# Mutational analysis of a minibinder against a DUF465 protein

The target was a DUF465 domain-containing protein from Chloroflexota, possibly a single domain of it, with the sequence MPEPESGQLALVQRYQELVEAYEALDSQIDELVSDCRDRAEQMSDADLKSYRKLARKRSELLNDMRLLEQQLNLTGDDAPGAN

The starting design was an 86-residue minibinder with the sequence MSEVEEKLEAAVKKMAKLAQLSKSEEKAERVLRFMRRFFRLLKKAGVEVEVDKNGDVRVRMKKNANVKRVRKIIETMELLLELLAQ

The binder met the target through its second and third helices. Helix 2 lay against target Q16, V19, E20, E23 and M65, while helix 3 ran along target Q8, L9, V12 and Q13, and both reached the target loop around L74. All structures and changes in binding were predicted computationally, and none was confirmed by measurement. Each round mutated the parent, meaning the best design up to that point.

## The end of helix 3 and its neighbours

Round 1 combined E75K, L79I and L84M. Binder L79 had rested on target Q8, L9 and V12, while E75 only grazed target Q8 and L84 grazed target Q16. With these mutations, the binder was predicted to bind less tightly. No reliable pose emerged, so the loss could not be traced to the charge reversal or to either change of shape.

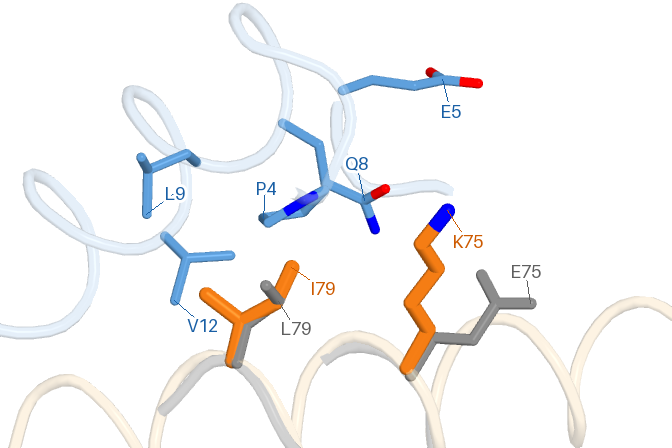
Close-up of L79I and E75K near target Q8, L9 and V12, with old side chains in gray, new ones in orange and target residues in blue. Only one of the repeated predictions is pictured each time, with dashes for its possible hydrogen bonds; only those that persist from model to model count as bonds in the text.

Round 2 introduced K44I, L80F and L84F. Binder L80 had packed against target Q16, which L84 only brushed, and K44 had no steady partner. The set was predicted to disfavor binding. The complex could not be modelled with confidence, although crowding by an aromatic ring at position 80 was one possible cause.

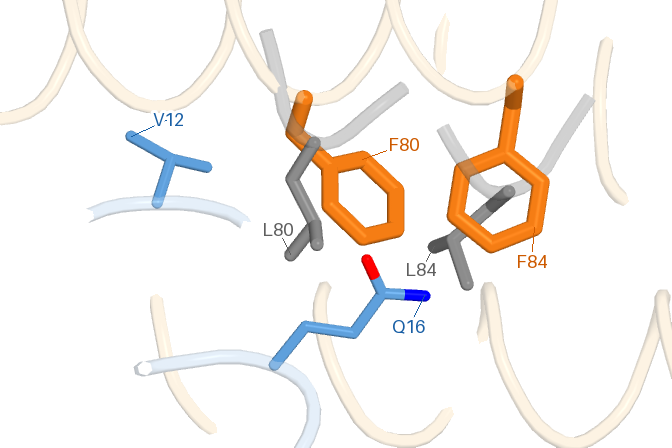
L80F and L84F beside target V12 and Q16.

Round 3 joined I73L, L79I and L84A, changing the binder residues that lay on target L74, lay on the Q8, L9 and V12 patch, and skimmed Q16, respectively. The variant was expected to keep roughly the parent's affinity and was not adopted. Binder L73 still met target L74, I79 kept Q8 and V12 but not L9, and A84 had no steady contact. Elsewhere, binder R30 lost its salt bridge to target E20, and some hydrophobic packing disappeared, but binder R36 paired with target E23, and R33 and R37 gained packing. These shifts may have cancelled out.

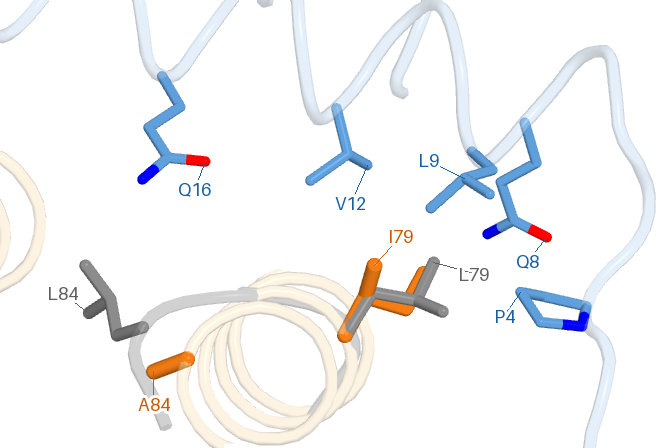
L79I and L84A with target Q8, L9, V12 and Q16.

Round 4 made F34M, L41V and L84A. Binder F34 had covered target Q16, V19 and E20, L41 had touched target L74, and L84 lay at the rim by target Q16. Predicted engagement of the target waned, and the pose was uncertain. Since L84A had been part of a neutral variant, the loss of the ring at 34 or the shorter reach at 41 seemed the likelier cause.

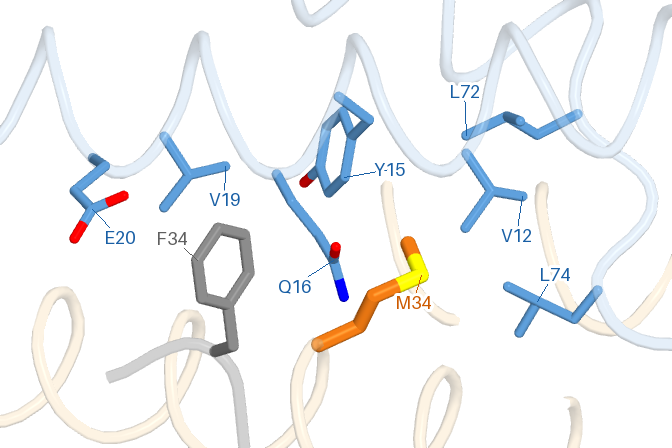
F34M among target Y15, Q16, V19 and E20.

Round 5 applied L84M alone, at the binder position that skimmed target Q16. Computed binding stayed flat, and the starting design remained the parent. Methionine touched Q16 as lightly as leucine had, suggesting that this position contributed little.

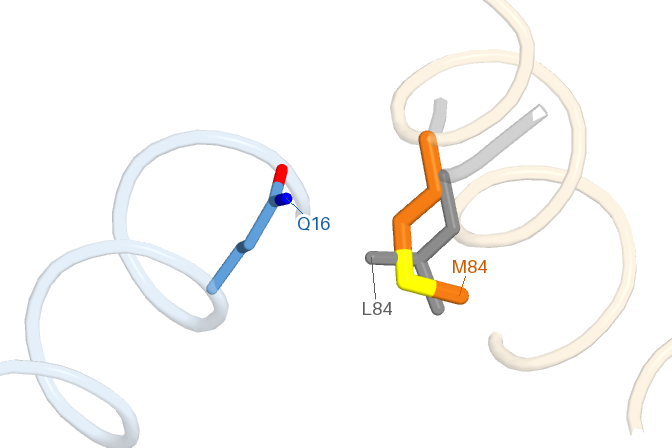
L84M next to target Q16.

## The central contacts of helices 2 and 3

Round 6 combined R37F, L79V and L83S. Binder R37 had leaned on target M65, and L79 and L83 together had covered target Q8, L9, V12 and Q13. The variant was predicted to rank far below the parent as a binder. It had no dependable pose. Shrinking both leucines probably uncovered the hydrophobic L9 and V12, though the loss of the arginine may also have mattered.

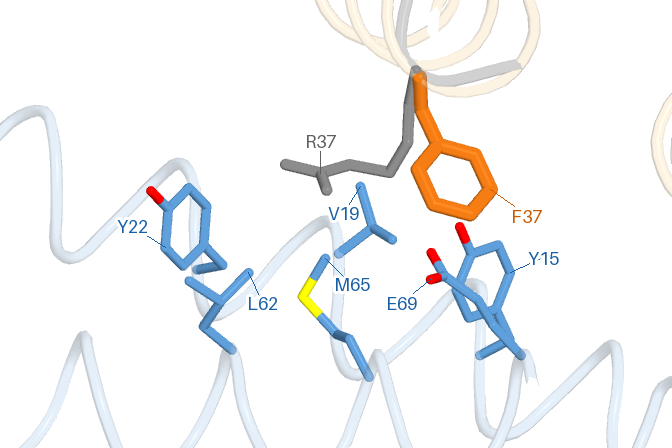
R37F near target V19, M65 and E69, with the variant laid onto the earlier design's pose.

Round 7 made the single mutation F34H in the binder ring that lay over target Q16, V19 and E20. With F34H, the binder appeared in the model to bind far more tightly, and this variant became the parent. Histidine kept the same packing partners and added a hydrogen bond to E20. Binder R36 also formed a salt bridge with target E23, and binder K44 bonded to the backbone of target N83. The imidazole probably suited this mixed surface because it offered a flat face to the valine and a polar edge to the carboxylate, which phenylalanine could not do.

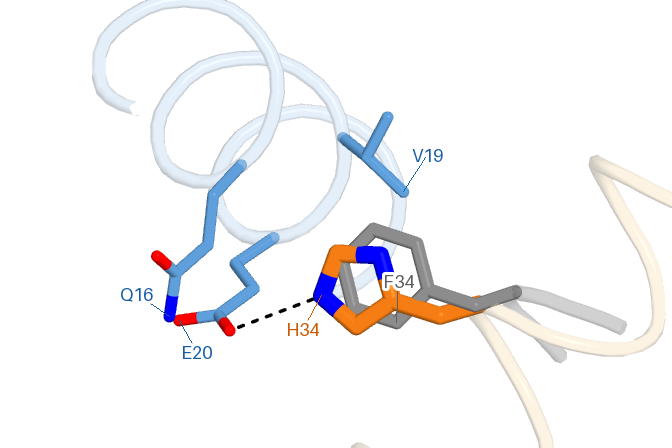
F34H against target Q16, V19 and E20.

Round 8 tested T76V, where the binder threonine sat between target V12 and L74. The mutation had a neutral predicted influence on binding and was not kept. Valine met the same partners, and binder K72 gained a contact with target L72. The two side chains are nearly identical in shape, so fit seemed to matter more here than the hydroxyl.

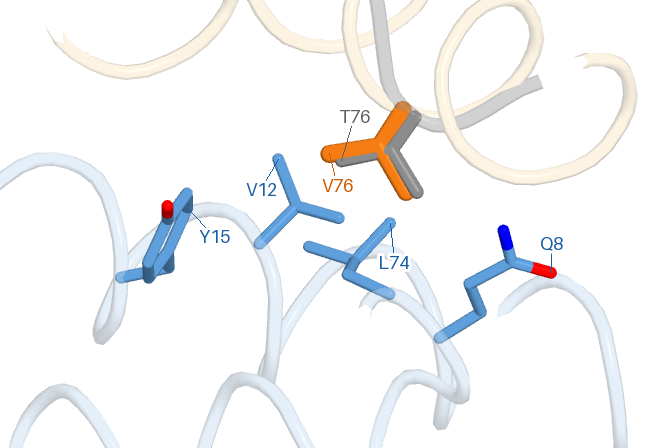
T76V with target V12, Y15 and L74.

Round 9 brought together R30Q, L41I and I73V. Binder R30 had formed a salt bridge with target E20, L41 had packed on target E69 and L74, and I73 on target L74. The variant lost a great deal of predicted affinity. All three new side chains kept their packing partners, but glutamine could not ion-pair with E20. Links from binder R36, K44 and E75 to target E23, D78 and Q8, respectively, also vanished. A general thinning of polar contacts may explain the result, but no mutation was isolated.

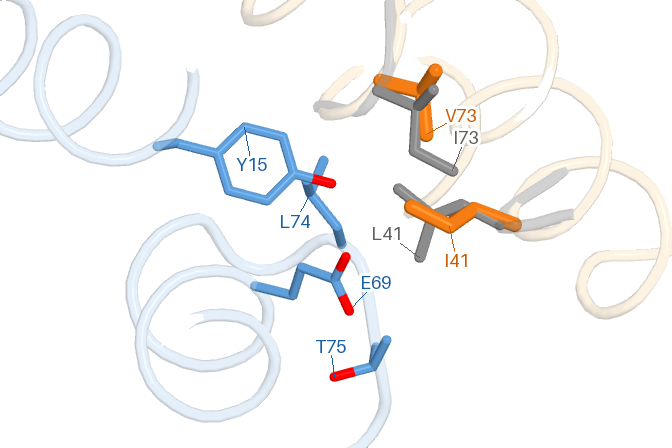
L41I and I73V near target E69, L74 and T75.

Round 10 introduced R36L, L41G and L80Y. Binder R36 had paired with target E23, L41 had lain on target E69 and L74, and L80 on target V12 and Q16. Modelled engagement fell sharply, leaving no trustworthy pose. Each mutation carried a plausible cost: leucine removed a complementary charge, glycine removed packing and tends to weaken helices, and tyrosine added bulk.

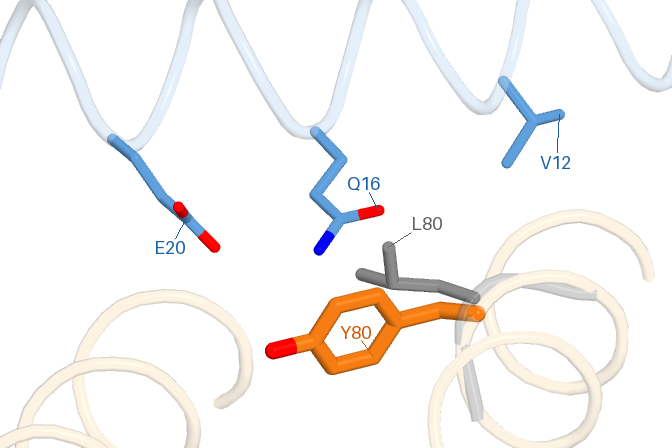
L80Y near target V12, Q16 and E20, with the variant superposed on the earlier design's pose.

Round 11 made R37I, R69Q and L84K. Binder R37 had packed on target M65 and formed a salt bridge with target E69. Binder R69 had lain along target L74 and T75, and L84 had grazed target Q16 and E20. When these mutations were applied, predicted binding went down steeply. No firm pose was obtained, but removing two long cationic side chains from the face presented to this acidic target was a plausible cause.

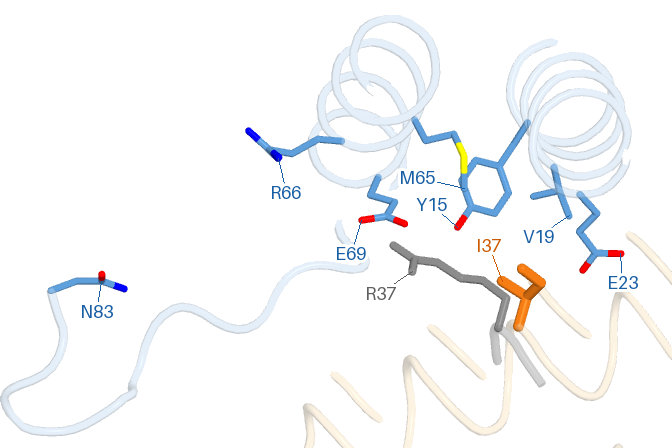
R37I among target V19, M65, R66 and E69.

## The rim and the hydrophobic patch

Round 12 combined R33A, R40Y and L84F. Binder R33 had packed on target E23 and hydrogen-bonded to S27, R40 had touched target N83, and L84 had brushed target Q16 and E20. The variant was predicted to rank above the parent, and all three mutations were carried forward. Binder A33 still touched E23, Y40 had no steady partner, and F84 remained marginal, while binder K44 lost its links to target D78 and N83. The contacts did not explain the gain, although they suggested that these outlying polar bonds were dispensable.

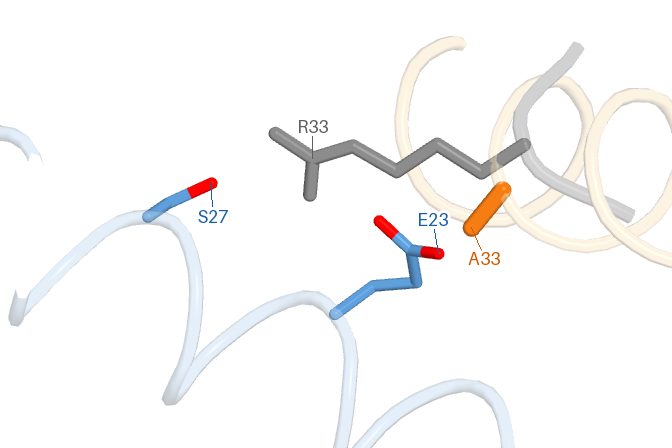
R33A beside target E23 and S27.

Round 13 introduced L80Q, L83Q and F84N. Binder L80 had rested on target Q16, L83 on target L9, V12 and Q13, and F84 lightly on target Q16 and E20. With these amides, the binder was expected to bind less tightly. Binder Q80 kept its contact, N84 hydrogen-bonded to target Q16, and Q83 traded its packing for a bond to the backbone of target L9. Hydrogen bonds that compete with water were probably poor compensation for lost hydrophobic cover.

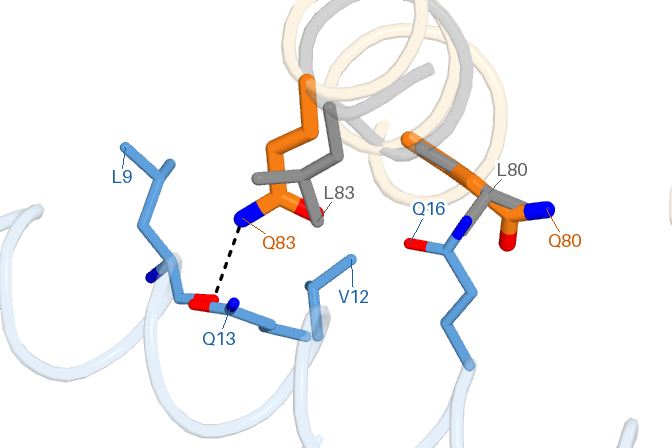
L83Q and L80Q along target L9, V12, Q13 and Q16.

Round 14 joined R30K, L32R and T76V. Binder R30 had paired with target E20, L32 had no steady contact, and T76 had touched target V12 and L74. Together they were computed to have little influence on binding, and the parent was retained. Binder K30 preserved the salt bridge, R32 stayed clear of the target, and V76 packed as threonine had. Binder R69 gained bonds to the backbone of target N73 and T75 without evident benefit. Conserving charge at 30 and shape at 76 was apparently sufficient.

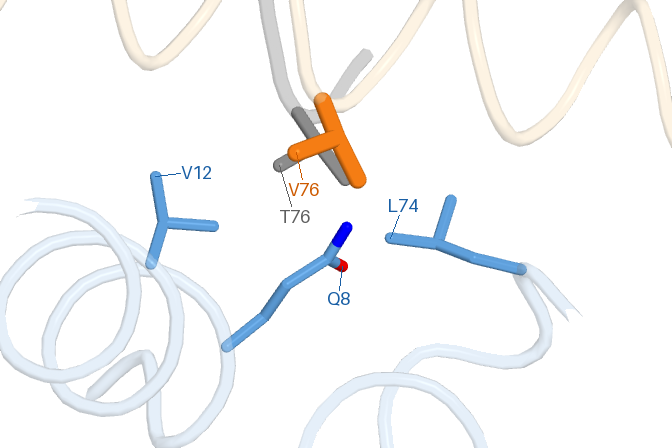
T76V with target Q8, V12 and L74.

Round 15 made R30F, L41D and L79Y, replacing the binder's salt bridge to target E20, its packing on target E69 and L74, and its packing on target P4, Q8 and V12, respectively. The variant suffered a large predicted loss of affinity and could not be placed reliably. An aspartate near target E69 would be expected to repel it, but the lost charge at 30 and the bulk at 79 were also candidates.

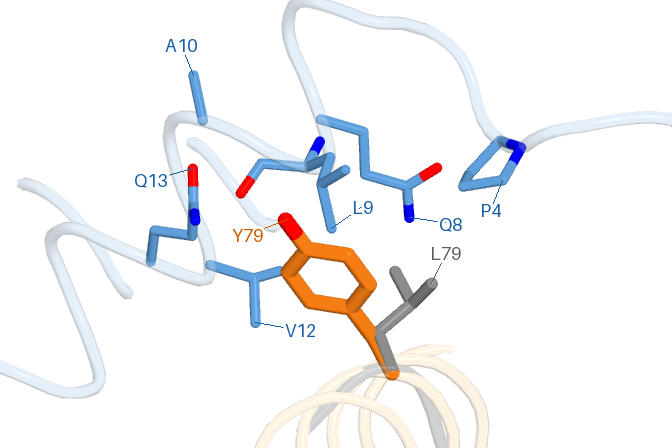
L79Y near target P4, Q8, L9 and V12, with the variant laid onto the earlier design's pose.

## The L74 loop and the adjoining helices

Round 16 combined R37Y, L41H and R69H. Binder R37 had packed on target V19 and M65 and paired with target E69, despite lying near the like-charged target R66. Binder L41 had touched target E69 and L74, and binder R69 had touched target L74 and T75. Predicted engagement weakened greatly. Yet binder Y37 hydrogen-bonded to target E23, H41 to target E69 and the L74 backbone, and H69 to the backbone of target L74 and G76. As in round 11, both arginines had been removed, and neutral hydrogen bonds may have been no substitute for their charge.

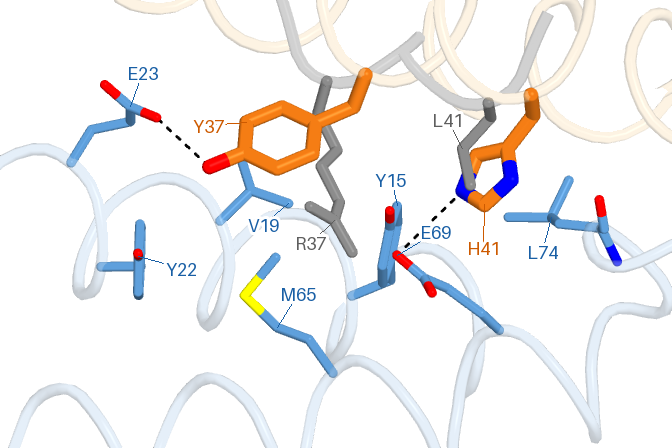
R37Y and L41H with target V19, E23, M65, E69 and L74.

Round 17 introduced R37M, F38L and L80A. Binder R37 had contacted target V19, M65 and E69, F38 had packed on target Y15, and L80 on target Q16. Computed binding dropped markedly, and no convincing pose was found. Methionine retained length without charge, while the other mutations removed an aromatic ring and shortened a side chain, so losses of both ion pairing and packing could have contributed.

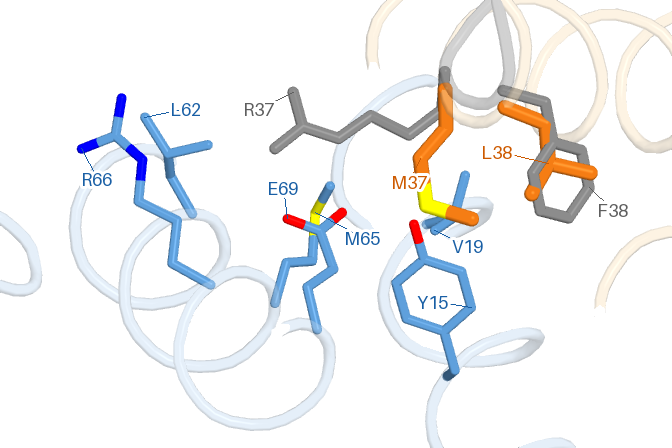
R37M and F38L near target Y15, V19, M65 and E69, with the variant superposed on the earlier design's pose.

Round 18 made R69W, L79F and L80M. Binder R69 had lain on target L74 and T75, L79 on target P4, Q8 and V12, and L80 on target Q16. In the prediction, the variant ranked far below the parent. Binder W69 extended its packing to target G76 and bonded to the L74 backbone, F79 exchanged target P4 and Q8 for L9, and M80 stayed on Q16. These contacts did not readily account for so large a loss, though the missing charge or a poorer fit at 79 might have.

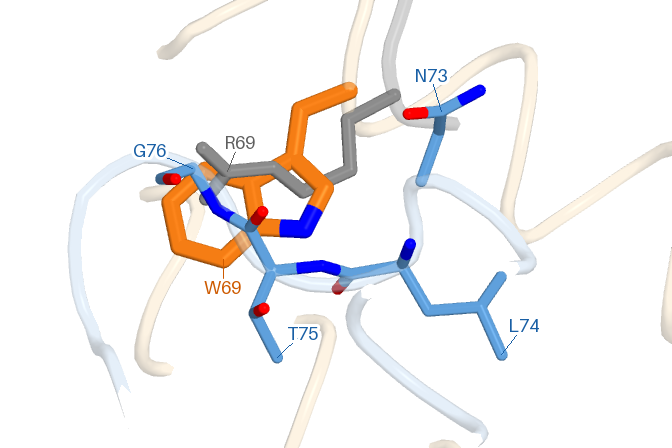
R69W against target N73, L74, T75 and G76.

Round 19 combined I73Y, E75S and L79I. Binder I73 had packed on target L74, E75 had hydrogen-bonded to target Q8, and L79 had covered target P4, Q8 and V12. With these mutations, the modelled binder appeared to bind less tightly. Binder Y73 added a bond to the L74 backbone, but S75 lost Q8 and I79 retained only V12. Binder L80 gained target V12, whereas L83 lost it and L41 lost target L74. Since L79I had been tolerated in round 3, the bulky tyrosine or the lost glutamate may have been responsible.

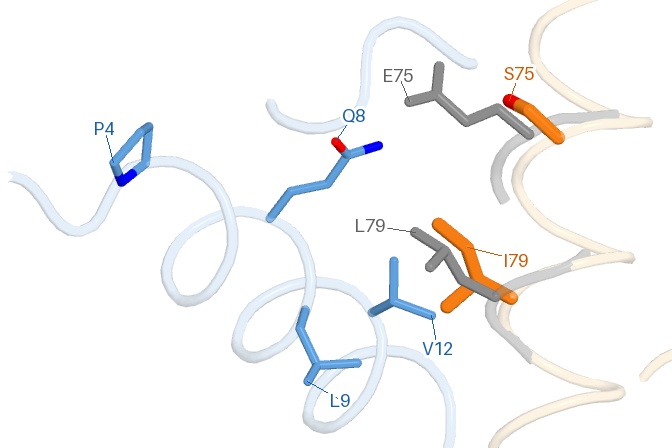
L79I and E75S with target P4, Q8, L9 and V12.

## What the target favored

The best design came from round 12 and carried R33A, F34H, R40Y and L84F. It was predicted to bind far better than the starting design, with a confidently modelled interface, and its sequence was MSEVEEKLEAAVKKMAKLAQLSKSEEKAERVLAHMRRFFYLLKKAGVEVEVDKNGDVRVRMKKNANVKRVRKIIETMELLLELFAQ

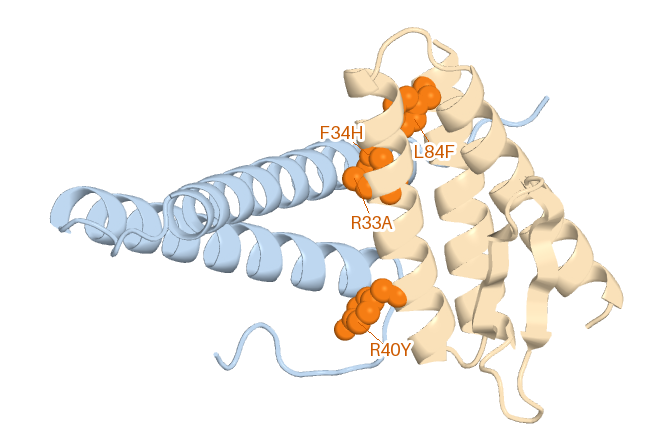
The final complex, with the target in pale blue, the binder in pale orange and side chains that differ from the start as orange spheres.

The predictions favored histidine at binder position 34, packed on target V19 and hydrogen-bonded to E20; this was the only gain attributable to a single mutation. Around it they favored positive charge, with arginine or lysine at 30 facing target E20, R36 facing target E23 and R37 facing target E69. They also favored binder R69 along the L74 loop and E75 beside target Q8.

For packing, the predictions favored medium-sized aliphatic residues: binder L41 and isoleucine or leucine at 73 on target L74, and L79, L80 and L83 along the target helix from Q8 to Q16. Binder F38 covered target Y15, position 76 accepted threonine or valine, and position 84 tolerated varied nonpolar side chains. Variants that removed the arginine at 37 or 69, or put small, polar or aromatic residues at the packing leucines, were consistently predicted to bind worse, even when they added hydrogen bonds. Because those mutations came in groups, they marked combinations to avoid rather than established effects of single residues.